User: The target is a protein kinase domain-containing protein from Fusobacterium, possibly just one domain of it, and the binder is a nanobody.

Target sequence: MERKQLDSVLLREGKQFITYLITDEKGEKGILKLINPEYLKYDERYEKVKEQFQFEKQLLNLLKIEGIPKYIDGGENFLHLSYISGENLKKYVKMKELTLDEIENIICSIGEIVKKLHRYRVIHCDIKPENIIYDGEKISLIDFGSGAFQGEESIYIQGSKGFSAPEIYIKGMKRDIEDDTYSIAAVYQWLLNEKGYIDNIKDNEIFKIGLADKREKRFKSTDELIGAIKKIRRE

Starting nanobody: QVQLQESGGGLVQAGGSLRLSCAASGSLDDVDIAGWYRQAPGKQREFVAISQDEHGGYAGSVKGRFTISRDNAKNTVYLQMNSLEPEDTAVYYCNVDIDDTEYWGQGTQVTVSA

Where is the site?

Reply: It spans the target's helical residues Gln58, Asn61, Leu62, Lys115, Lys116, Arg119 and Tyr120, and loop residues Leu63, Lys64, Arg121, Phe149, Gln150 and Glu152. Numbering is sequential along each chain, with no antibody scheme. All structures and binding effects here are model predictions, so experiments might show otherwise.

User: With the best design so far serving as the parent each time, what does Tyr58→Gly do in the nanobody's CDR2?

Reply: Tyr58 only grazes the target's Gln58 and Phe149. The variant underperforms in silico. Gly58 keeps a faint contact with Phe149, and so small a change explains little; glycine may loosen the loop.

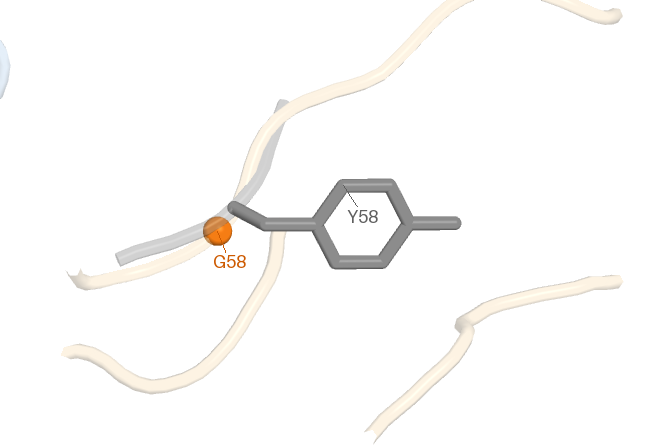
Tyr58→Gly, with the old side chain gray and the new residue orange; target residues, blue in these close-ups, are too distant to appear. Dashes in these pictures mark polar contacts in a single prediction; only those that persist from model to model count as bonds in the text.

User: What about Ile33→Gly in CDR1?

Reply: Ile33 rests against the target's Arg119 and Tyr120. The predicted effect is strongly negative, and the nanobody can no longer be placed reliably. Removing the side chain probably takes away important nonpolar contact.

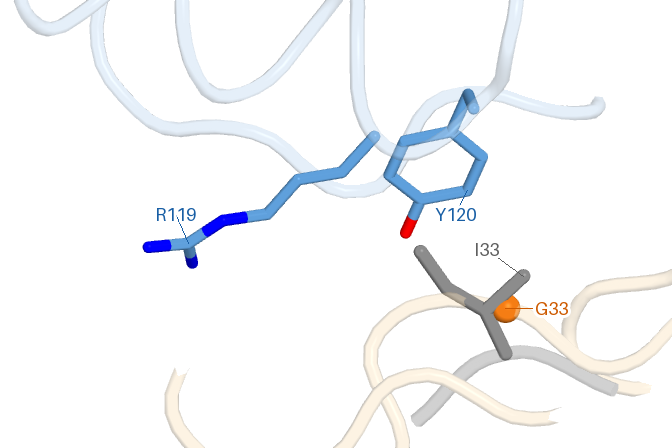
Ile33→Gly beside the target's Arg119 and Tyr120.

User: And Ile50→Glu in CDR2?

Reply: Ile50 lies against the target's Tyr120. This substitution is expected to hurt badly, leaving no dependable binding geometry. Despite the arginines nearby, burying a carboxylate beside that ring is probably costly.

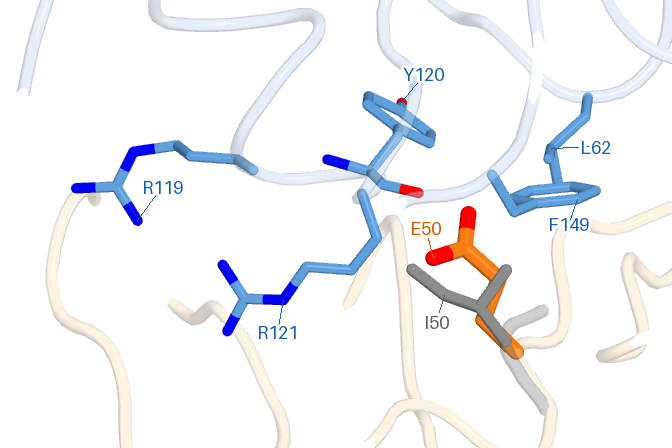
Ile50→Glu laid onto the parent's pose, near the target's Leu62, Tyr120 and Arg121.

User: How does Gln52→Arg fare in the same loop?

Reply: Gln52 contacts the target's Lys64 and Tyr120. The variant outperforms in silico and becomes the parent. Arg52 keeps those contacts, adds one with Leu62, and hydrogen-bonds to the backbone of Asn61 and Leu62. The nanobody's Gly56 also gains a backbone hydrogen bond to the target's Gln58. Arginine's reach and hydrogen-bond donors seem to outweigh the like charge of Lys64.

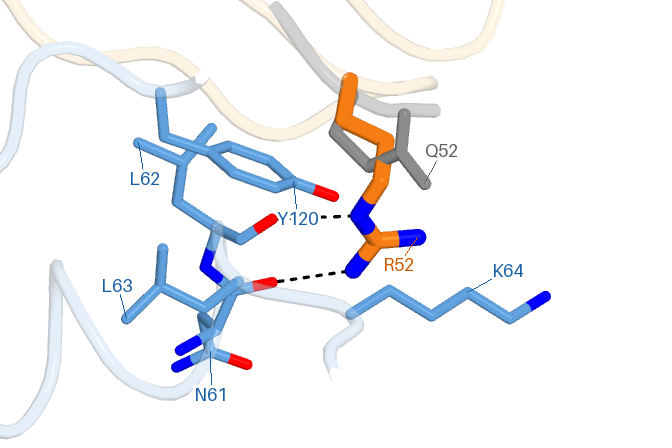
Gln52→Arg among the target's Asn61, Leu62, Lys64 and Tyr120.

User: What if Arg52→Met is combined with Ala59→His?

Reply: Arg52 makes the contacts just described, while Ala59 brushes the target's Glu152. The pair is predicted to be highly deleterious, and the complex becomes uncertain. Methionine cannot donate arginine's hydrogen bonds, a plausible cause, though His59 may contribute.

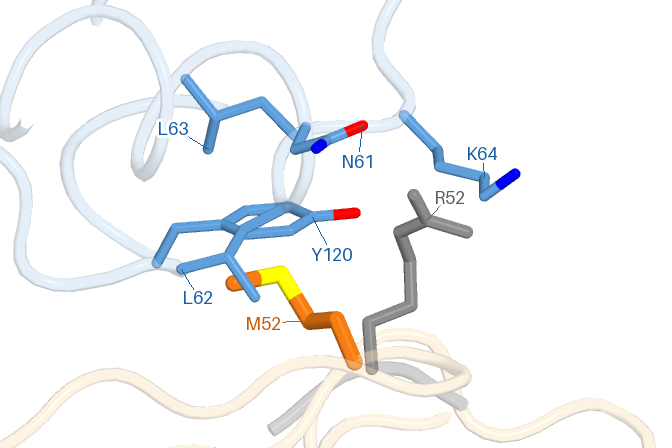
Arg52→Met near the target's Asn61, Leu62, Lys64 and Tyr120.

User: In CDR3, what do Asn95→Thr and Asp100→Asn do together?

Reply: Asn95 has no lasting target contact. Asp100 lies against the target's Arg119, forming a salt bridge and a backbone hydrogen bond. This variant is expected to be a weaker binder. Thr95 remains uninvolved, and Asn100 hardly reaches Arg119. Losing that hold with nothing in exchange may be responsible, but neither substitution is tested alone.

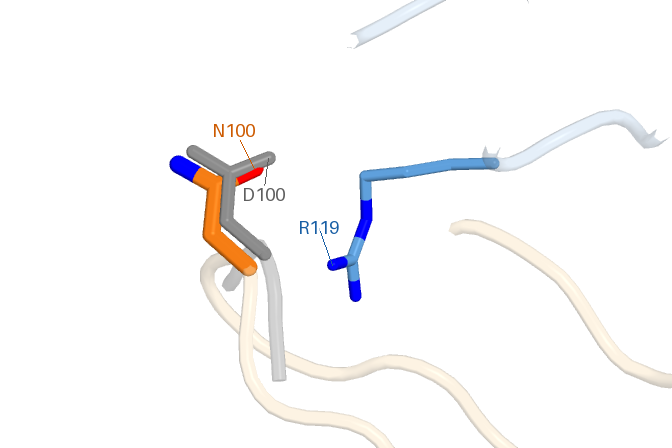
Asp100→Asn beside the target's Arg119.

User: What about Gly56→Ser with Asn95→Leu?

Reply: Gly56 has its backbone hydrogen bond to the target's Gln58, and Asn95 has no steady partner. The predicted effect is negative. Ser56 loses the bond, and Leu95 merely skims the target's Arg121. Elsewhere, the nanobody's Ile50 gains contact with Leu62, while its His55 loses Leu62 and its Phe47 loses Arg121. A shifted fit could be the cause, arising from either substitution.

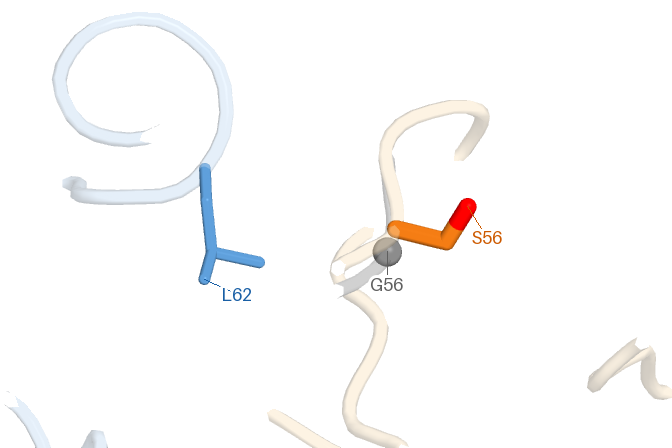
Gly56→Ser near the target's Leu62.

User: And Ile50→Leu with Ala59→Pro?

Reply: Ile50 sits against the target's Tyr120, and Ala59 lightly touches Glu152. The combination is predicted to be neutral, so the parent stays. Leu50 contacts both Tyr120 and Arg121, and Pro59 settles against Glu152, but Gly56 loses its hydrogen bond. Gains and losses may cancel, and position 50 appears to tolerate a similar hydrophobic residue.

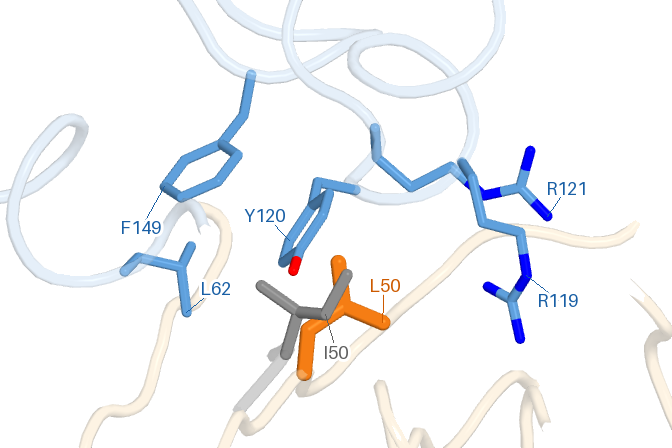
Ile50→Leu near the target's Leu62, Tyr120 and Arg121.

User: What happens with Gly57→Leu and Tyr58→Phe?

Reply: Both original residues sit at the fringe of the target's Gln58 and Phe149. The variant underperforms severely in silico, with no trustworthy placement. Leucine may crowd the interface or disfavor a backbone shape that glycine allows, although the lost tyrosine hydroxyl could also matter.

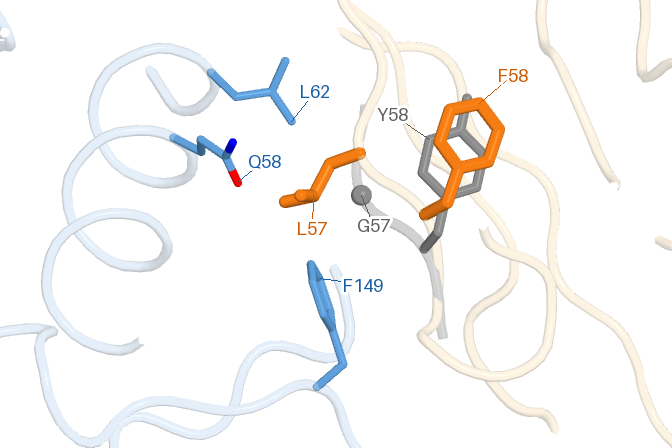
Gly57→Leu and Tyr58→Phe near the target's Gln58, Leu62 and Phe149.

User: How about His55→Lys with Gly56→Ala?

Reply: His55 leans on the target's Asn61 and Leu62, and Gly56 hydrogen-bonds to Gln58. Together these substitutions are expected to help, and both enter the parent. Lys55 retains histidine's contacts and hydrogen-bonds to the side chain and backbone of Asn61. Ala56 gives up glycine's bond and only brushes Gln58 and Leu62. Lysine's flexible reach may explain the gain, though this variant cannot separate the two changes.

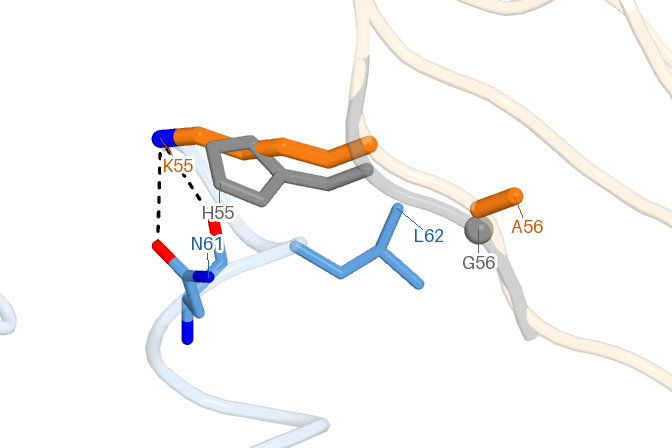
His55→Lys and Gly56→Ala beside the target's Asn61 and Leu62.

User: What do Ile50→Asp and Asp97→Leu do?

Reply: Ile50 contacts the target's Tyr120, and Asp97 in CDR3 forms a salt bridge with Arg119. The predicted effect is sharply negative, with no credible bound arrangement. Either could be responsible: one puts an acid where glutamate already fares poorly, and the other removes a charge pair.

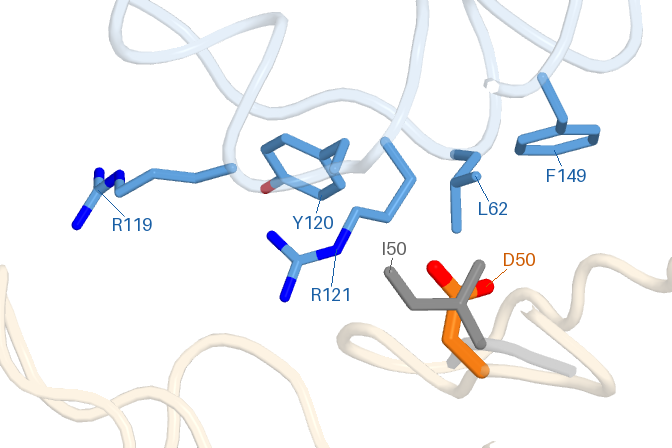
Ile50→Asp laid onto the parent's pose, near the target's Arg119, Tyr120 and Arg121.

User: And Ala34→Thr with Asp100→Phe?

Reply: Ala34 in CDR1 has no persistent target contact, while Asp100 pairs with the target's Arg119. The variant performs about the same in silico and is not kept. Thr34 finds no partner, but Phe100 spreads across Lys115, Lys116 and Arg119. Contact with the nonpolar stems of these side chains may compensate for the lost salt bridge.

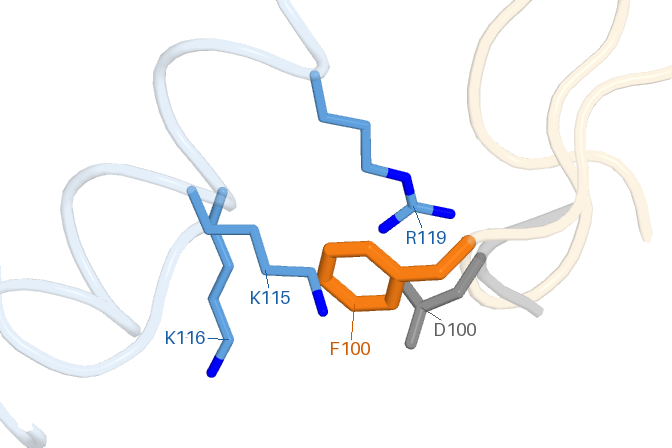
Asp100→Phe with the target's Lys115, Lys116 and Arg119.

User: What if Asp100→Phe comes with Ile33→Leu instead?

Reply: The parent's Asp100 still pairs with the target's Arg119, and Ile33 touches Arg119 and Tyr120. This variant is expected to be a stronger binder and becomes the parent. Leu33 keeps both contacts, and Phe100 again covers Lys115, Lys116 and Arg119. The nanobody's Asp32 gains a salt bridge to Arg119, and both it and Asp97 now lie against that arginine, though Lys55 loses its bond to the backbone of Asn61. A better fit around Arg119 is the likely reason, but neither substitution can be credited alone.

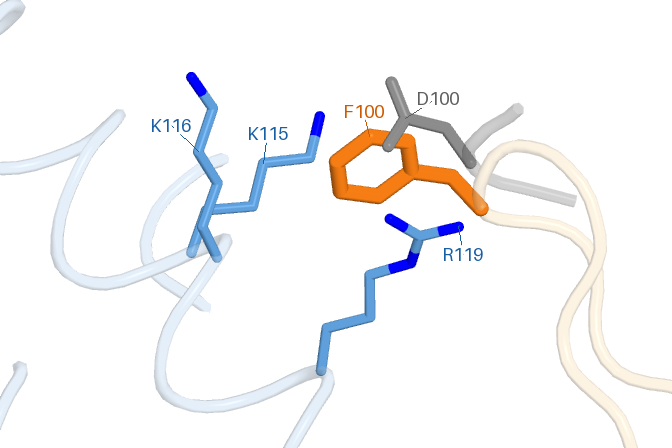
Asp100→Phe against the target's Lys115, Lys116 and Arg119.

User: How do Gly57→Val and Phe100→Trp fare?

Reply: Gly57 skims the target's Gln58, Leu62 and Phe149, and Phe100 covers Lys115, Lys116 and Arg119. They are expected to hurt greatly, and no reliable complex emerges. This echoes the Leu57 variant, suggesting little tolerance for bulk at 57, but tryptophan might also be too large.

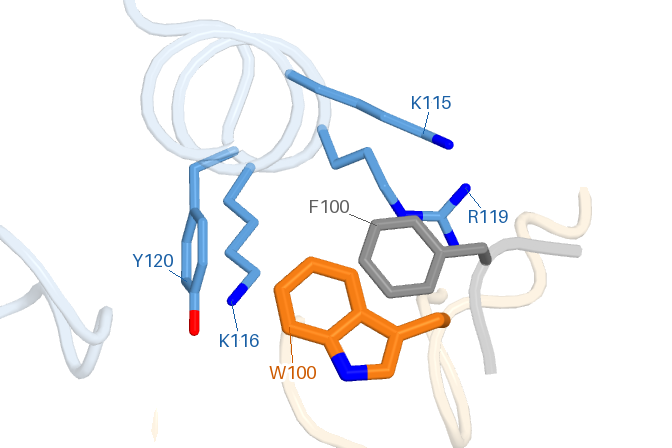
Phe100→Trp near the target's Lys115, Lys116, Arg119 and Tyr120.

User: What about Ala59→Lys with Asp97→Tyr?

Reply: Ala59 has only marginal contact with the target's Glu152, while Asp97 lies against Arg119 in a salt bridge. The pair is predicted to be strongly deleterious. Lys59 gains a salt bridge to Glu152, and Lys55 recovers its bond to Asn61's backbone. However, Tyr97 touches Arg119 without pairing charges, Asp32 loses its hold on Arg119, and Phe100 loses Lys115. Disruption around Arg119 probably outweighs the gains.

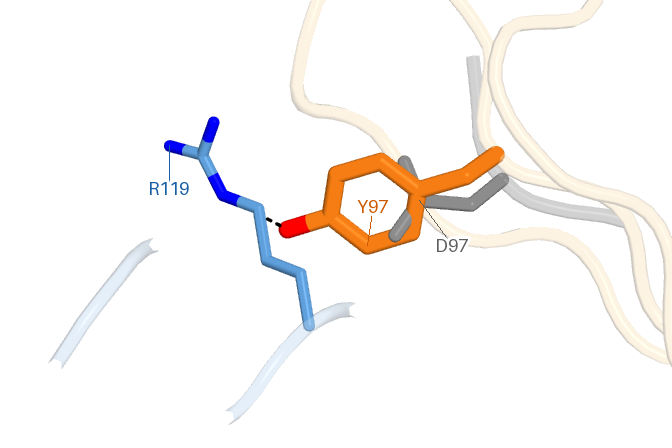
Asp97→Tyr beside the target's Arg119.

User: And Lys55→His on its own?

Reply: Lys55 contacts the target's Asn61 and Leu62 and hydrogen-bonds to Asn61's side chain. The reversion underperforms by a wide margin in silico. His55 still touches both residues but bonds to Asn61's backbone instead, and Phe100 loses contact with Lys116. This isolates a preference for lysine in this parent, although these modest contact changes do not fully explain its size.

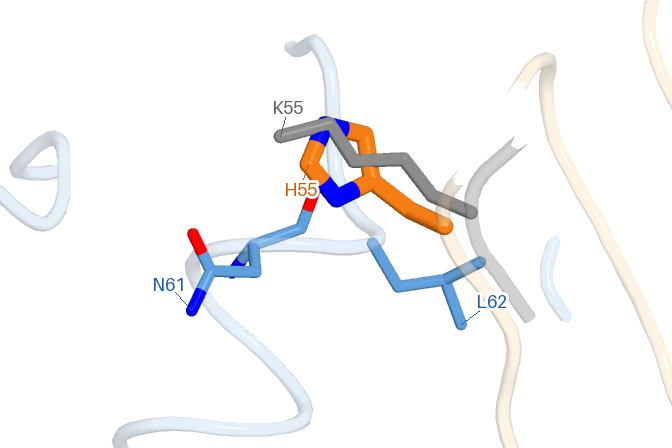
Lys55→His beside the target's Asn61 and Leu62.

User: Which design is best overall?

Reply: The one carrying Ile33→Leu, Gln52→Arg, His55→Lys, Gly56→Ala and Asp100→Phe. It far outperforms the starting nanobody in silico, and its interface is predicted with confidence.

Final sequence: QVQLQESGGGLVQAGGSLRLSCAASGSLDDVDLAGWYRQAPGKQREFVAISRDEKAGYAGSVKGRFTISRDNAKNTVYLQMNSLEPEDTAVYYCNVDIDFTEYWGQGTQVTVSA

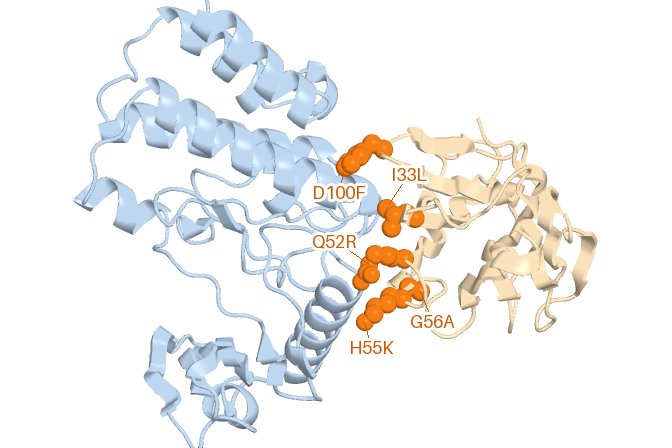
The whole final complex, with the target pale blue, the nanobody pale orange, and side chains that differ from the start as orange spheres.

User: What does this target want from a binder?

Reply: The predictions favor surrounding the target's Arg119 and Tyr120 with both nonpolar and acidic side chains. On the nanobody, that means leucine or isoleucine at 33 and 50, aspartates at 32 and 97 to pair with Arg119, and, alongside Leu33, phenylalanine at 100 across Lys115, Lys116 and Arg119. They also favor long hydrogen-bond donors in CDR2: Arg52 for the backbone of the target's Leu62, and Lys55 for Asn61.

The nanobody's Tyr37, Phe47 and Glu102 engage Arg121, Phe47 also meets Phe149, and the Gly60 backbone bonds to Glu152, though no variant tests these positions.

The predictions disfavor glycine at 33 or 58, an acid at 50, and a return to histidine at 55. With less certainty, because the evidence comes from paired substitutions, they also argue against bulk at 57, methionine at 52, and giving up the charge at 97.